The target is a bacterial protein containing a response regulatory domain, and the sequence used here may cover only that domain. Its site consists of a helix bearing both acidic and hydrophobic side chains, together with a nearby loop and the start of another helix. The binder is a nanobody (VHH).

Target sequence: MSKLLIVDDEVAILEALTDILSVEGYDVATAANGAEGLAHVGKNRPDLILLDLMMPVMDGQEMLRRLKDDASLRAIPVVVMSAGRVTKAELQGSRFLAKPFELDDLLNTVTAELQKASAAQEP

Starting nanobody: QLQLVESGGGLVQAGGSMRLSCAASGFTVIYGMGWHRQAPGKQRELVAKILRGRTEYDDSVKGRFTISRDNTKNTVYLQMNSLKVEDTAVYYCAAFALSRRILEEYWGQGTQVTVSS

On the target, the site runs from E10 to I20 and from P100 to D104. Residues are numbered sequentially along each chain, not by an antibody scheme. All structures and changes in binding described here are computed predictions, with no laboratory measurement behind them. Each step makes one or two replacements in the template, the best design so far, and is judged against it.

The first step combines L to D at position 51, in CDR2, with F to Q at position 96, in CDR3. The starting nanobody cannot be placed reliably on the target, so neither old residue has contacts to describe. The variant ranks worse, and the template stays. Its placement is also uncertain, so contacts cannot explain the result, and neither replacement can be singled out.

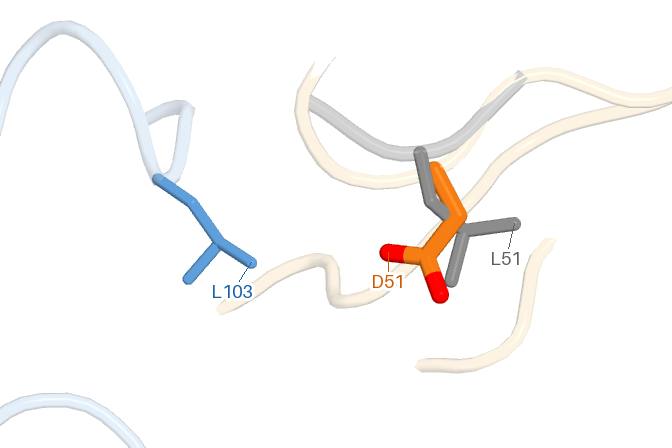
L to D at position 51, with the old binder laid onto the new pose, showing the old side chain in gray, the new one in orange and target L103 in blue. Each close-up shows one of several predicted models, with close polar atoms joined by dashes; the text goes by what most predictions agree on, which may be fewer bonds.

Step 2 makes the replacement Y to W at position 31, in CDR1, where the tyrosine's partners are likewise unknown. The variant is expected to be a far stronger binder and becomes the template. The nanobody now has a well-defined position, with W31 lying against target E15, A16, D19 and I20 and hydrogen bonding to D19. Tryptophan probably suits this helix because its broad ring can cover the small alanine and reach the isoleucine, while its ring NH can donate to the aspartate.

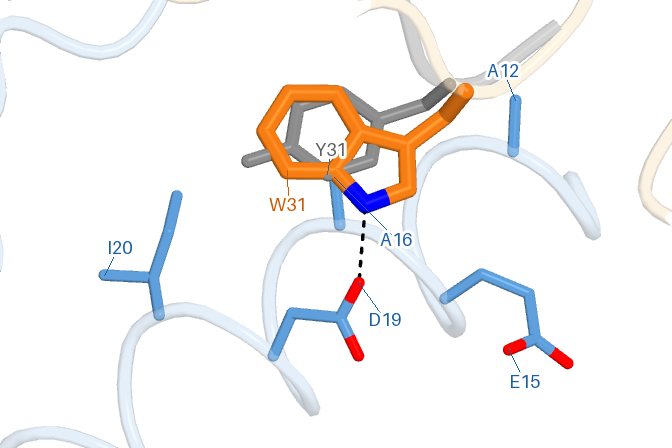
Y to W at position 31, with target A12, E15, A16, D19 and I20.

Step 3 tests L to D at position 51 alone. In the template, this leucine rests against target V11, A12 and E15. The replacement is predicted to be tolerated, with no clear change, so leucine stays. The aspartate still touches V11 but brings its negative charge close to E15, and binder R54 loses its salt bridge to that glutamate. These changes look unfavorable, and the contacts do not explain why they cost so little.

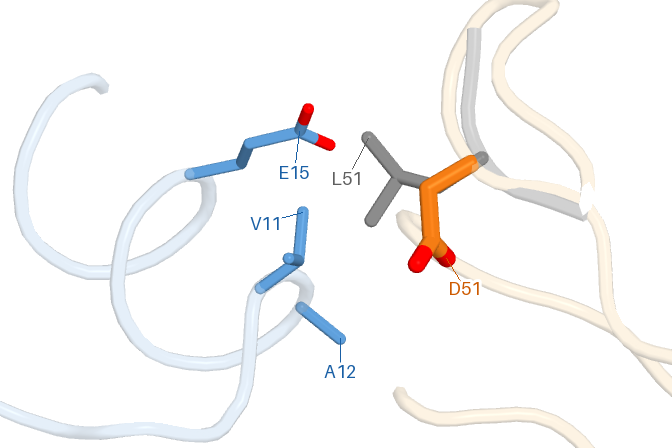
L to D at position 51, beside target V11, A12 and E15.

In step 4 the replacement is L to S at position 51, again removing the leucine that meets target V11, A12 and E15. This is predicted to strengthen binding, and S51 joins W31 in the template. The serine hydrogen bonds to E15. Binder R54 now leans on target V11, while both it and binder R52 give up salt bridges to E15. A small, neutral hydroxyl plausibly fits beside the glutamate better than either a hydrophobic branch or another acid.

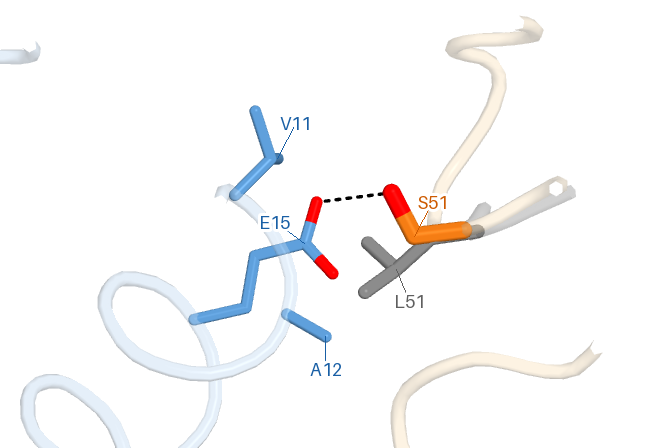
L to S at position 51, beside target V11, A12 and E15.

Step 5 pairs W to F at position 31 with L to F at position 103, in CDR3. W31 covers the target helix and bonds to D19, while binder L103 touches target A16 and F101 and forms a backbone-to-backbone hydrogen bond with F101. The result is a large predicted loss, and neither replacement is kept. No reliable complex emerges. Phenylalanine lacks the tryptophan's hydrogen bond donor and is bulkier than leucine, so either change, or both, could be responsible.

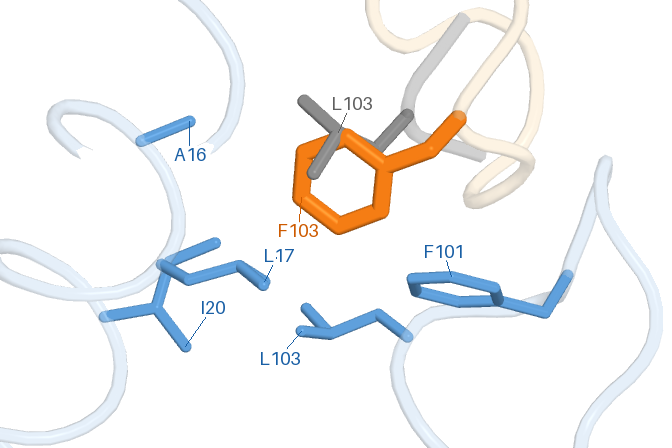
L to F at binder position 103, with target A16, L17, I20, F101 and L103.

Step 6 is S to K at position 51, where the serine hydrogen bonds to target E15. The variant ranks far worse and is set aside. It has no dependable placement, so any explanation is tentative. A positive charge might seem a natural partner for the glutamate, but lysine may simply be too long for a position so close to the helix.

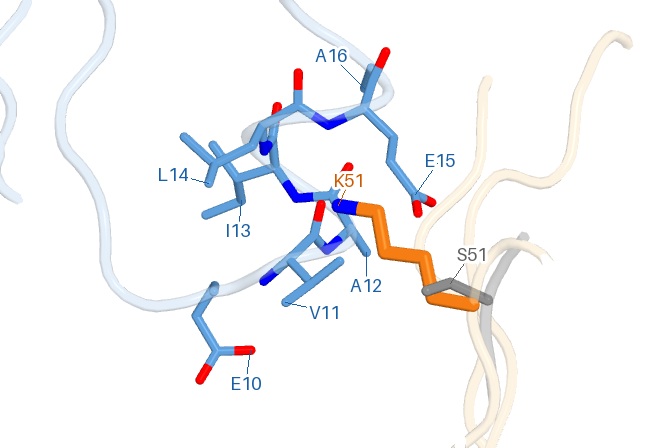
S to K at position 51, with the variant laid onto the earlier design's pose and target residues E10 through A16 drawn.

Step 7 makes a single replacement, L to Y at position 103, exchanging the leucine that sits against target A16 and F101. This variant is expected to be a far weaker binder, and the template is unchanged. Its position on the target is unresolved. Since nothing else is replaced, the result shows that position 103 is sensitive in its own right, perhaps because a rigid ring does not fit where leucine does.

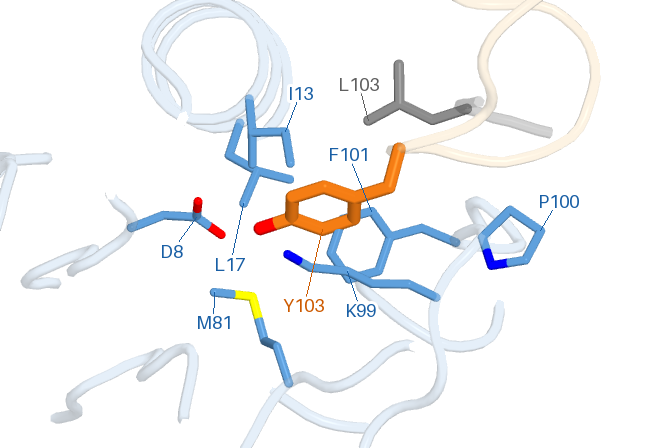
L to Y at position 103, with the variant laid onto the earlier design's pose among target D8, I13, L17, M81, K99, P100 and F101.

Step 8 moves one residue along CDR3, with I to L at position 102. The isoleucine only grazes target P100, F101 and E102. Predicted binding is about the same, so isoleucine remains. The leucine settles more closely against P100 and E102 without any evident benefit. This suggests a peripheral position, where hydrophobic side chains of equal size serve about equally well.

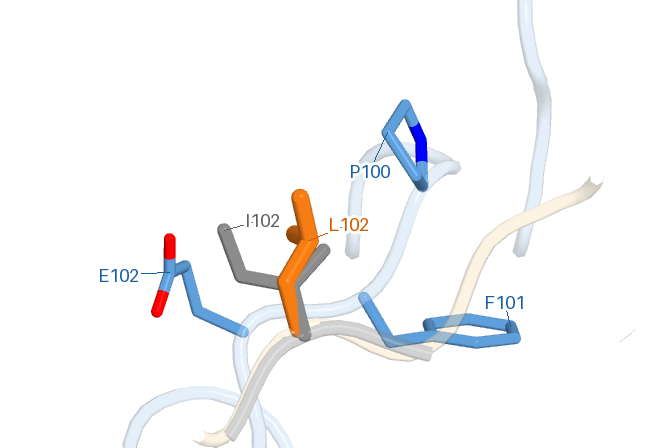
I to L at position 102, next to target P100, F101 and E102.

Step 9 is W to Y at position 31, now with S51 present. The tryptophan spans target E15, A16, D19 and I20 and hydrogen bonds to D19. The replacement is predicted to weaken binding and is dropped. Tyrosine still lies against E15, A16 and D19, but it loses the I20 contact and the hydrogen bond, and binder F96 no longer touches target A16. The smaller ring appears to cover less of the helix, with its donor less well placed.

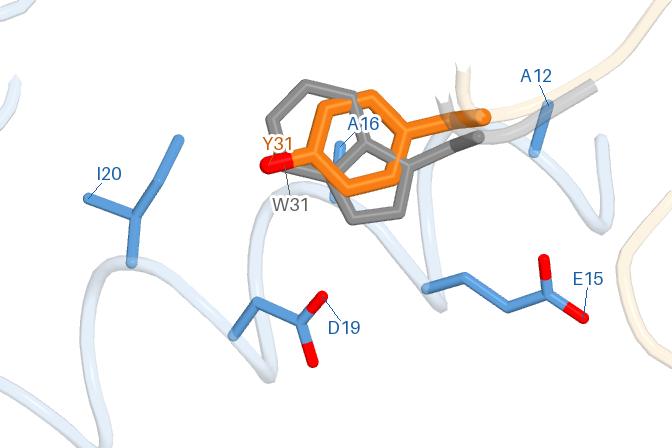
W to Y at position 31, with target A12, E15, A16, D19 and I20.

Step 10 combines R to A at position 54, in CDR2, with E to D at position 104, in CDR3. The arginine touches target V11, and the glutamate touches target P100. Together the replacements give a predicted gain, and both enter the template. Binder A54 and D104 keep those same partners, so the contacts offer no clear explanation. Shorter side chains may give up less freedom of movement on binding, but neither replacement is tested alone and the credit cannot be divided.

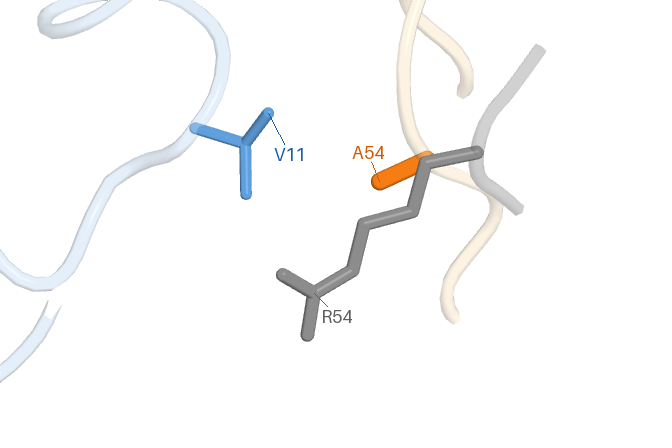
R to A at position 54, beside target V11.

In step 11 the replacement is L to W at position 98, a CDR3 residue that just brushes target L103. It is predicted to be very damaging, and leucine is retained. The tryptophan makes fuller contact with target L103, but binder F96 comes away from target A16. Accommodating the large ring may shift CDR3, so that a contact gained at one spot disturbs the fit at another.

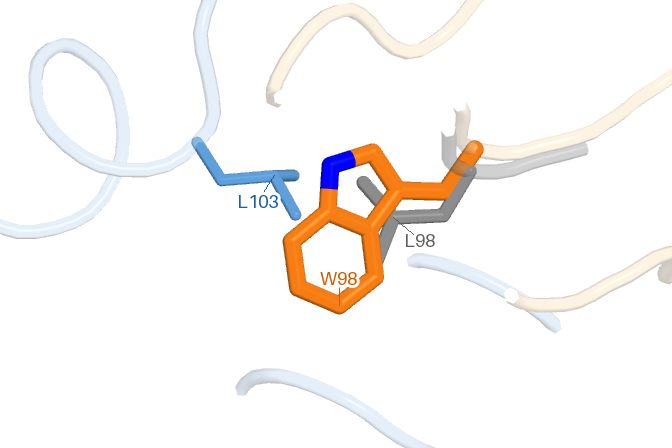
L to W at position 98, beside target L103.

Step 12 applies L to Y at position 103 to the template that now carries A54 and D104. The leucine still contacts target A16 and F101, with its backbone bonded to F101. The variant ranks far worse and is discarded. This time the complex can be interpreted: the tyrosine hydrogen bonds to target D8 and lies among I13, M81, K99, P100 and F101. However, the backbone bond to F101 is gone. Binder R101 also loses its backbone bond and packing with target L103, as well as its salt bridge to target D104. The ring seems to gain its new contacts by pulling CDR3 out of alignment with the target's backbone.

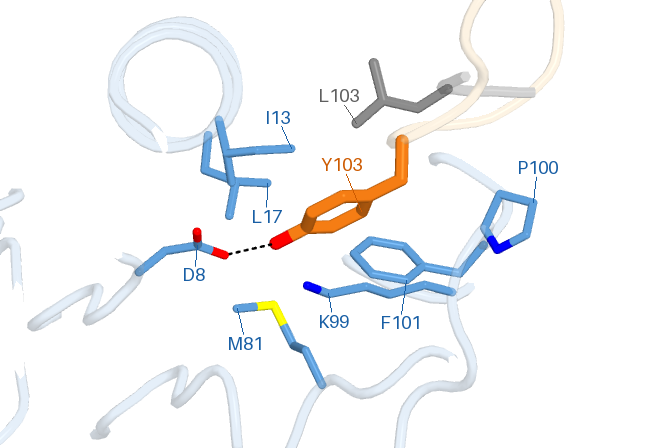
L to Y at position 103, with the old binder laid onto the new pose among target D8, I13, L17, M81, K99, P100 and F101.

Step 13 is S to D at position 51, exchanging the hydroxyl that bonds to target E15 for a carboxylate. The outcome is a predicted loss, so serine stays. The aspartate puts like charges close together. Although binder R52 gains a salt bridge to E15, the backbones of binder R52 and G53 lose their hydrogen bonds to it, and A54 leaves target V11. Repulsion probably disturbs the way CDR2 cradles the glutamate. This agrees with step 3, where aspartate only matches leucine, which itself ranks below serine.

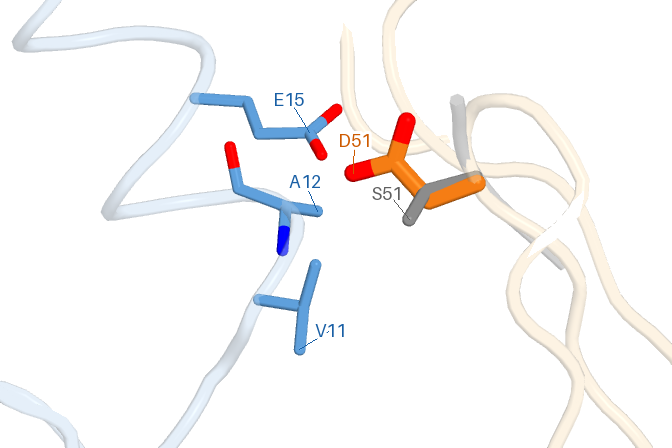
S to D at position 51, beside target V11, A12 and E15.

Step 14 tries R to K at position 52. The arginine lies against target E15, bonds to it through the backbone and forms a salt bridge with target D19. The replacement is predicted to be tolerated but brings no advantage, and the template keeps arginine. Lysine preserves only the backbone bond, while binder I102 gains contact with target P100. The backbone may therefore matter more here than the particular basic side chain.

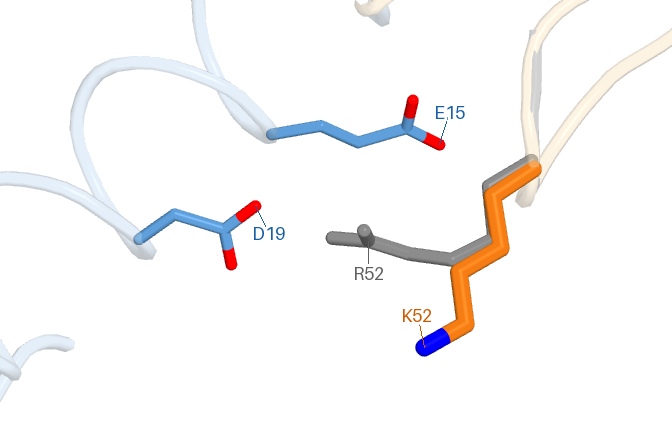
R to K at position 52, with target E15 and D19.

Step 15 makes the replacement W to Y at position 31 in the current template, where the tryptophan rests on target E15, A16 and I20 and bonds to D19. The variant is expected to be a weaker binder and is not carried forward. Tyrosine touches A16 and D19 without the hydrogen bond, and packing is lost between binder R52 and target E15 and between binder F96 and target A16. As in step 9, tryptophan appears to help seat its neighbors as well as itself.

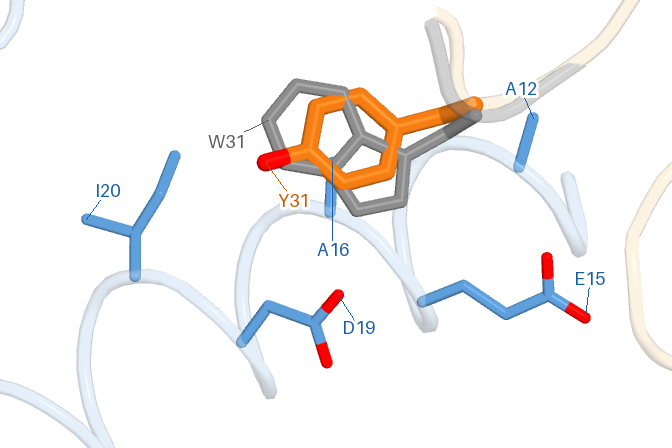
W to Y at position 31, shown against target A12, E15, A16, D19 and I20.

Step 16 is W to G at position 31, removing the side chain that meets target E15, A16, D19 and I20. This is predicted to weaken binding greatly, and W31 stays. Glycine makes only glancing contact with A12, E15 and A16. Binder V29, L98 and L103 pick up contacts with target A16, I20 and L17, respectively, but S51 loses its bond to E15 and A54 parts from V11. The nanobody seems to shift toward the vacated space at the expense of CDR2.

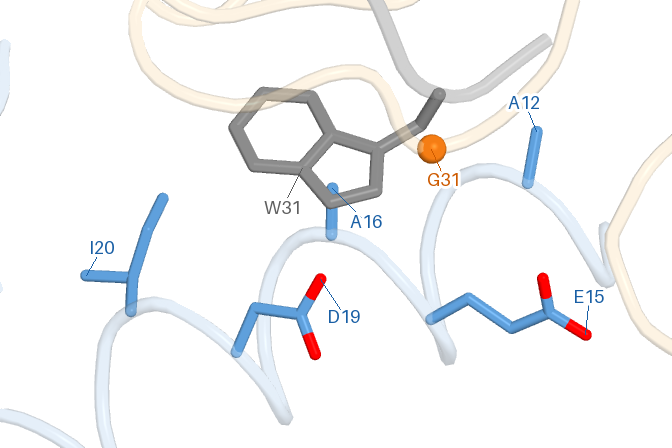
W to G at position 31, with target A12, E15, A16, D19 and I20.

Step 17 tests L to W at position 103, replacing the leucine lodged against target A16 and F101. The predicted loss is large, and the template stands. The variant cannot be positioned with confidence, so it has no contacts to interpret. Taken with the tyrosine results, this suggests that large aromatic side chains do not fit here while the backbone stays bonded to F101.

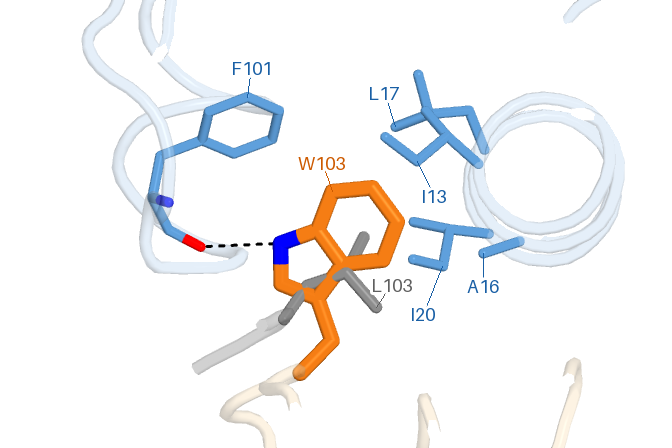
L to W at position 103, with target I13, A16, L17, I20 and F101.

Step 18 is F to D at position 96, where the phenylalanine covers target A12, I13 and A16. The replacement is predicted to be very damaging and is rejected. No trustworthy arrangement of the complex results. The likely reason is that aspartate removes the ring's hydrophobic cover and sets a charge against a nonpolar patch, which cannot make up for the water that the charge would shed.

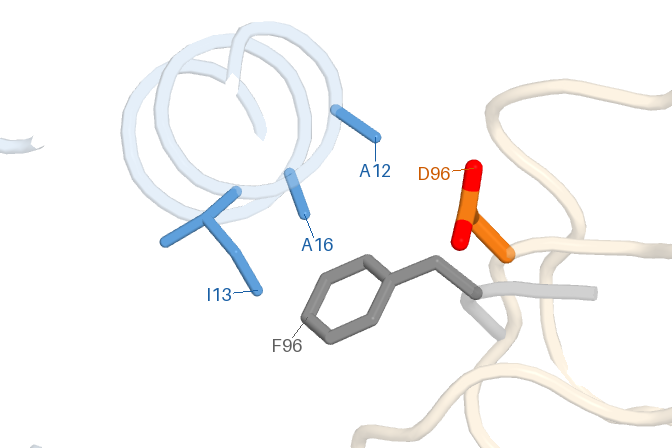
F to D at position 96, with target A12, I13 and A16.

The best design overall is the template formed in step 10. It carries Y to W at position 31, L to S at position 51, R to A at position 54 and E to D at position 104. It ranks far better than the starting nanobody, and its interface is predicted with confidence.

Best design: QLQLVESGGGLVQAGGSMRLSCAASGFTVIWGMGWHRQAPGKQRELVAKISRGATEYDDSVKGRFTISRDNTKNTVYLQMNSLKVEDTAVYYCAAFALSRRILDEYWGQGTQVTVSS

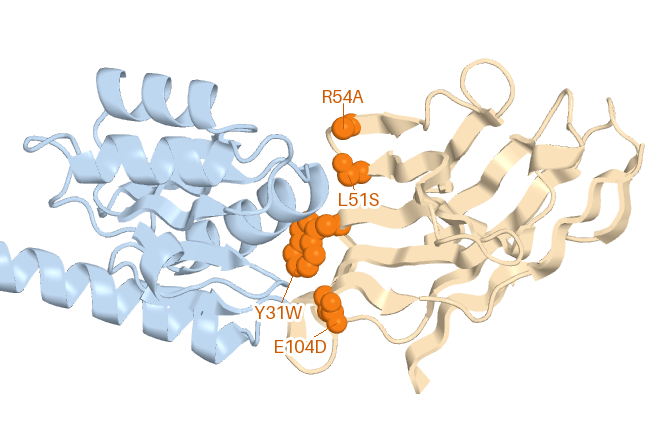
The whole final complex, with the target in pale blue, the binder in pale orange and the side chains that differ from the start as orange spheres.

The predictions favor a binder that covers the hydrophobic face of the target helix around A16 and offers hydrogen bonds to the acidic residues beside it. Binder positions 31, 96 and 103 supply the cover. Position 31 does best with tryptophan, which reaches target I20 and bonds to D19, while tyrosine ranks worse and glycine far worse. Position 96 favors phenylalanine over aspartate against target A12, I13 and A16. Position 103 favors leucine, whose moderate size appears to let it and binder R101 keep their backbone bonds to target F101 and L103.

In CDR2, the predictions favor a small, neutral serine at position 51, holding target E15 together with the backbone of positions 52 and 53. Around this core, binder K49, R52 and R101 form modelled salt bridges with target E10, D19 and D104, although the one from R52 seems dispensable. The shorter side chains at binder positions 54 and 104 are favored as a pair, and conservative replacements at 52 and 102 make little predicted difference. The replacements to avoid are lysine or aspartate in place of S51, a smaller residue at 31, an acid at 96 and large aromatic rings at 98 or 103, where new contacts can come at the cost of the existing fit.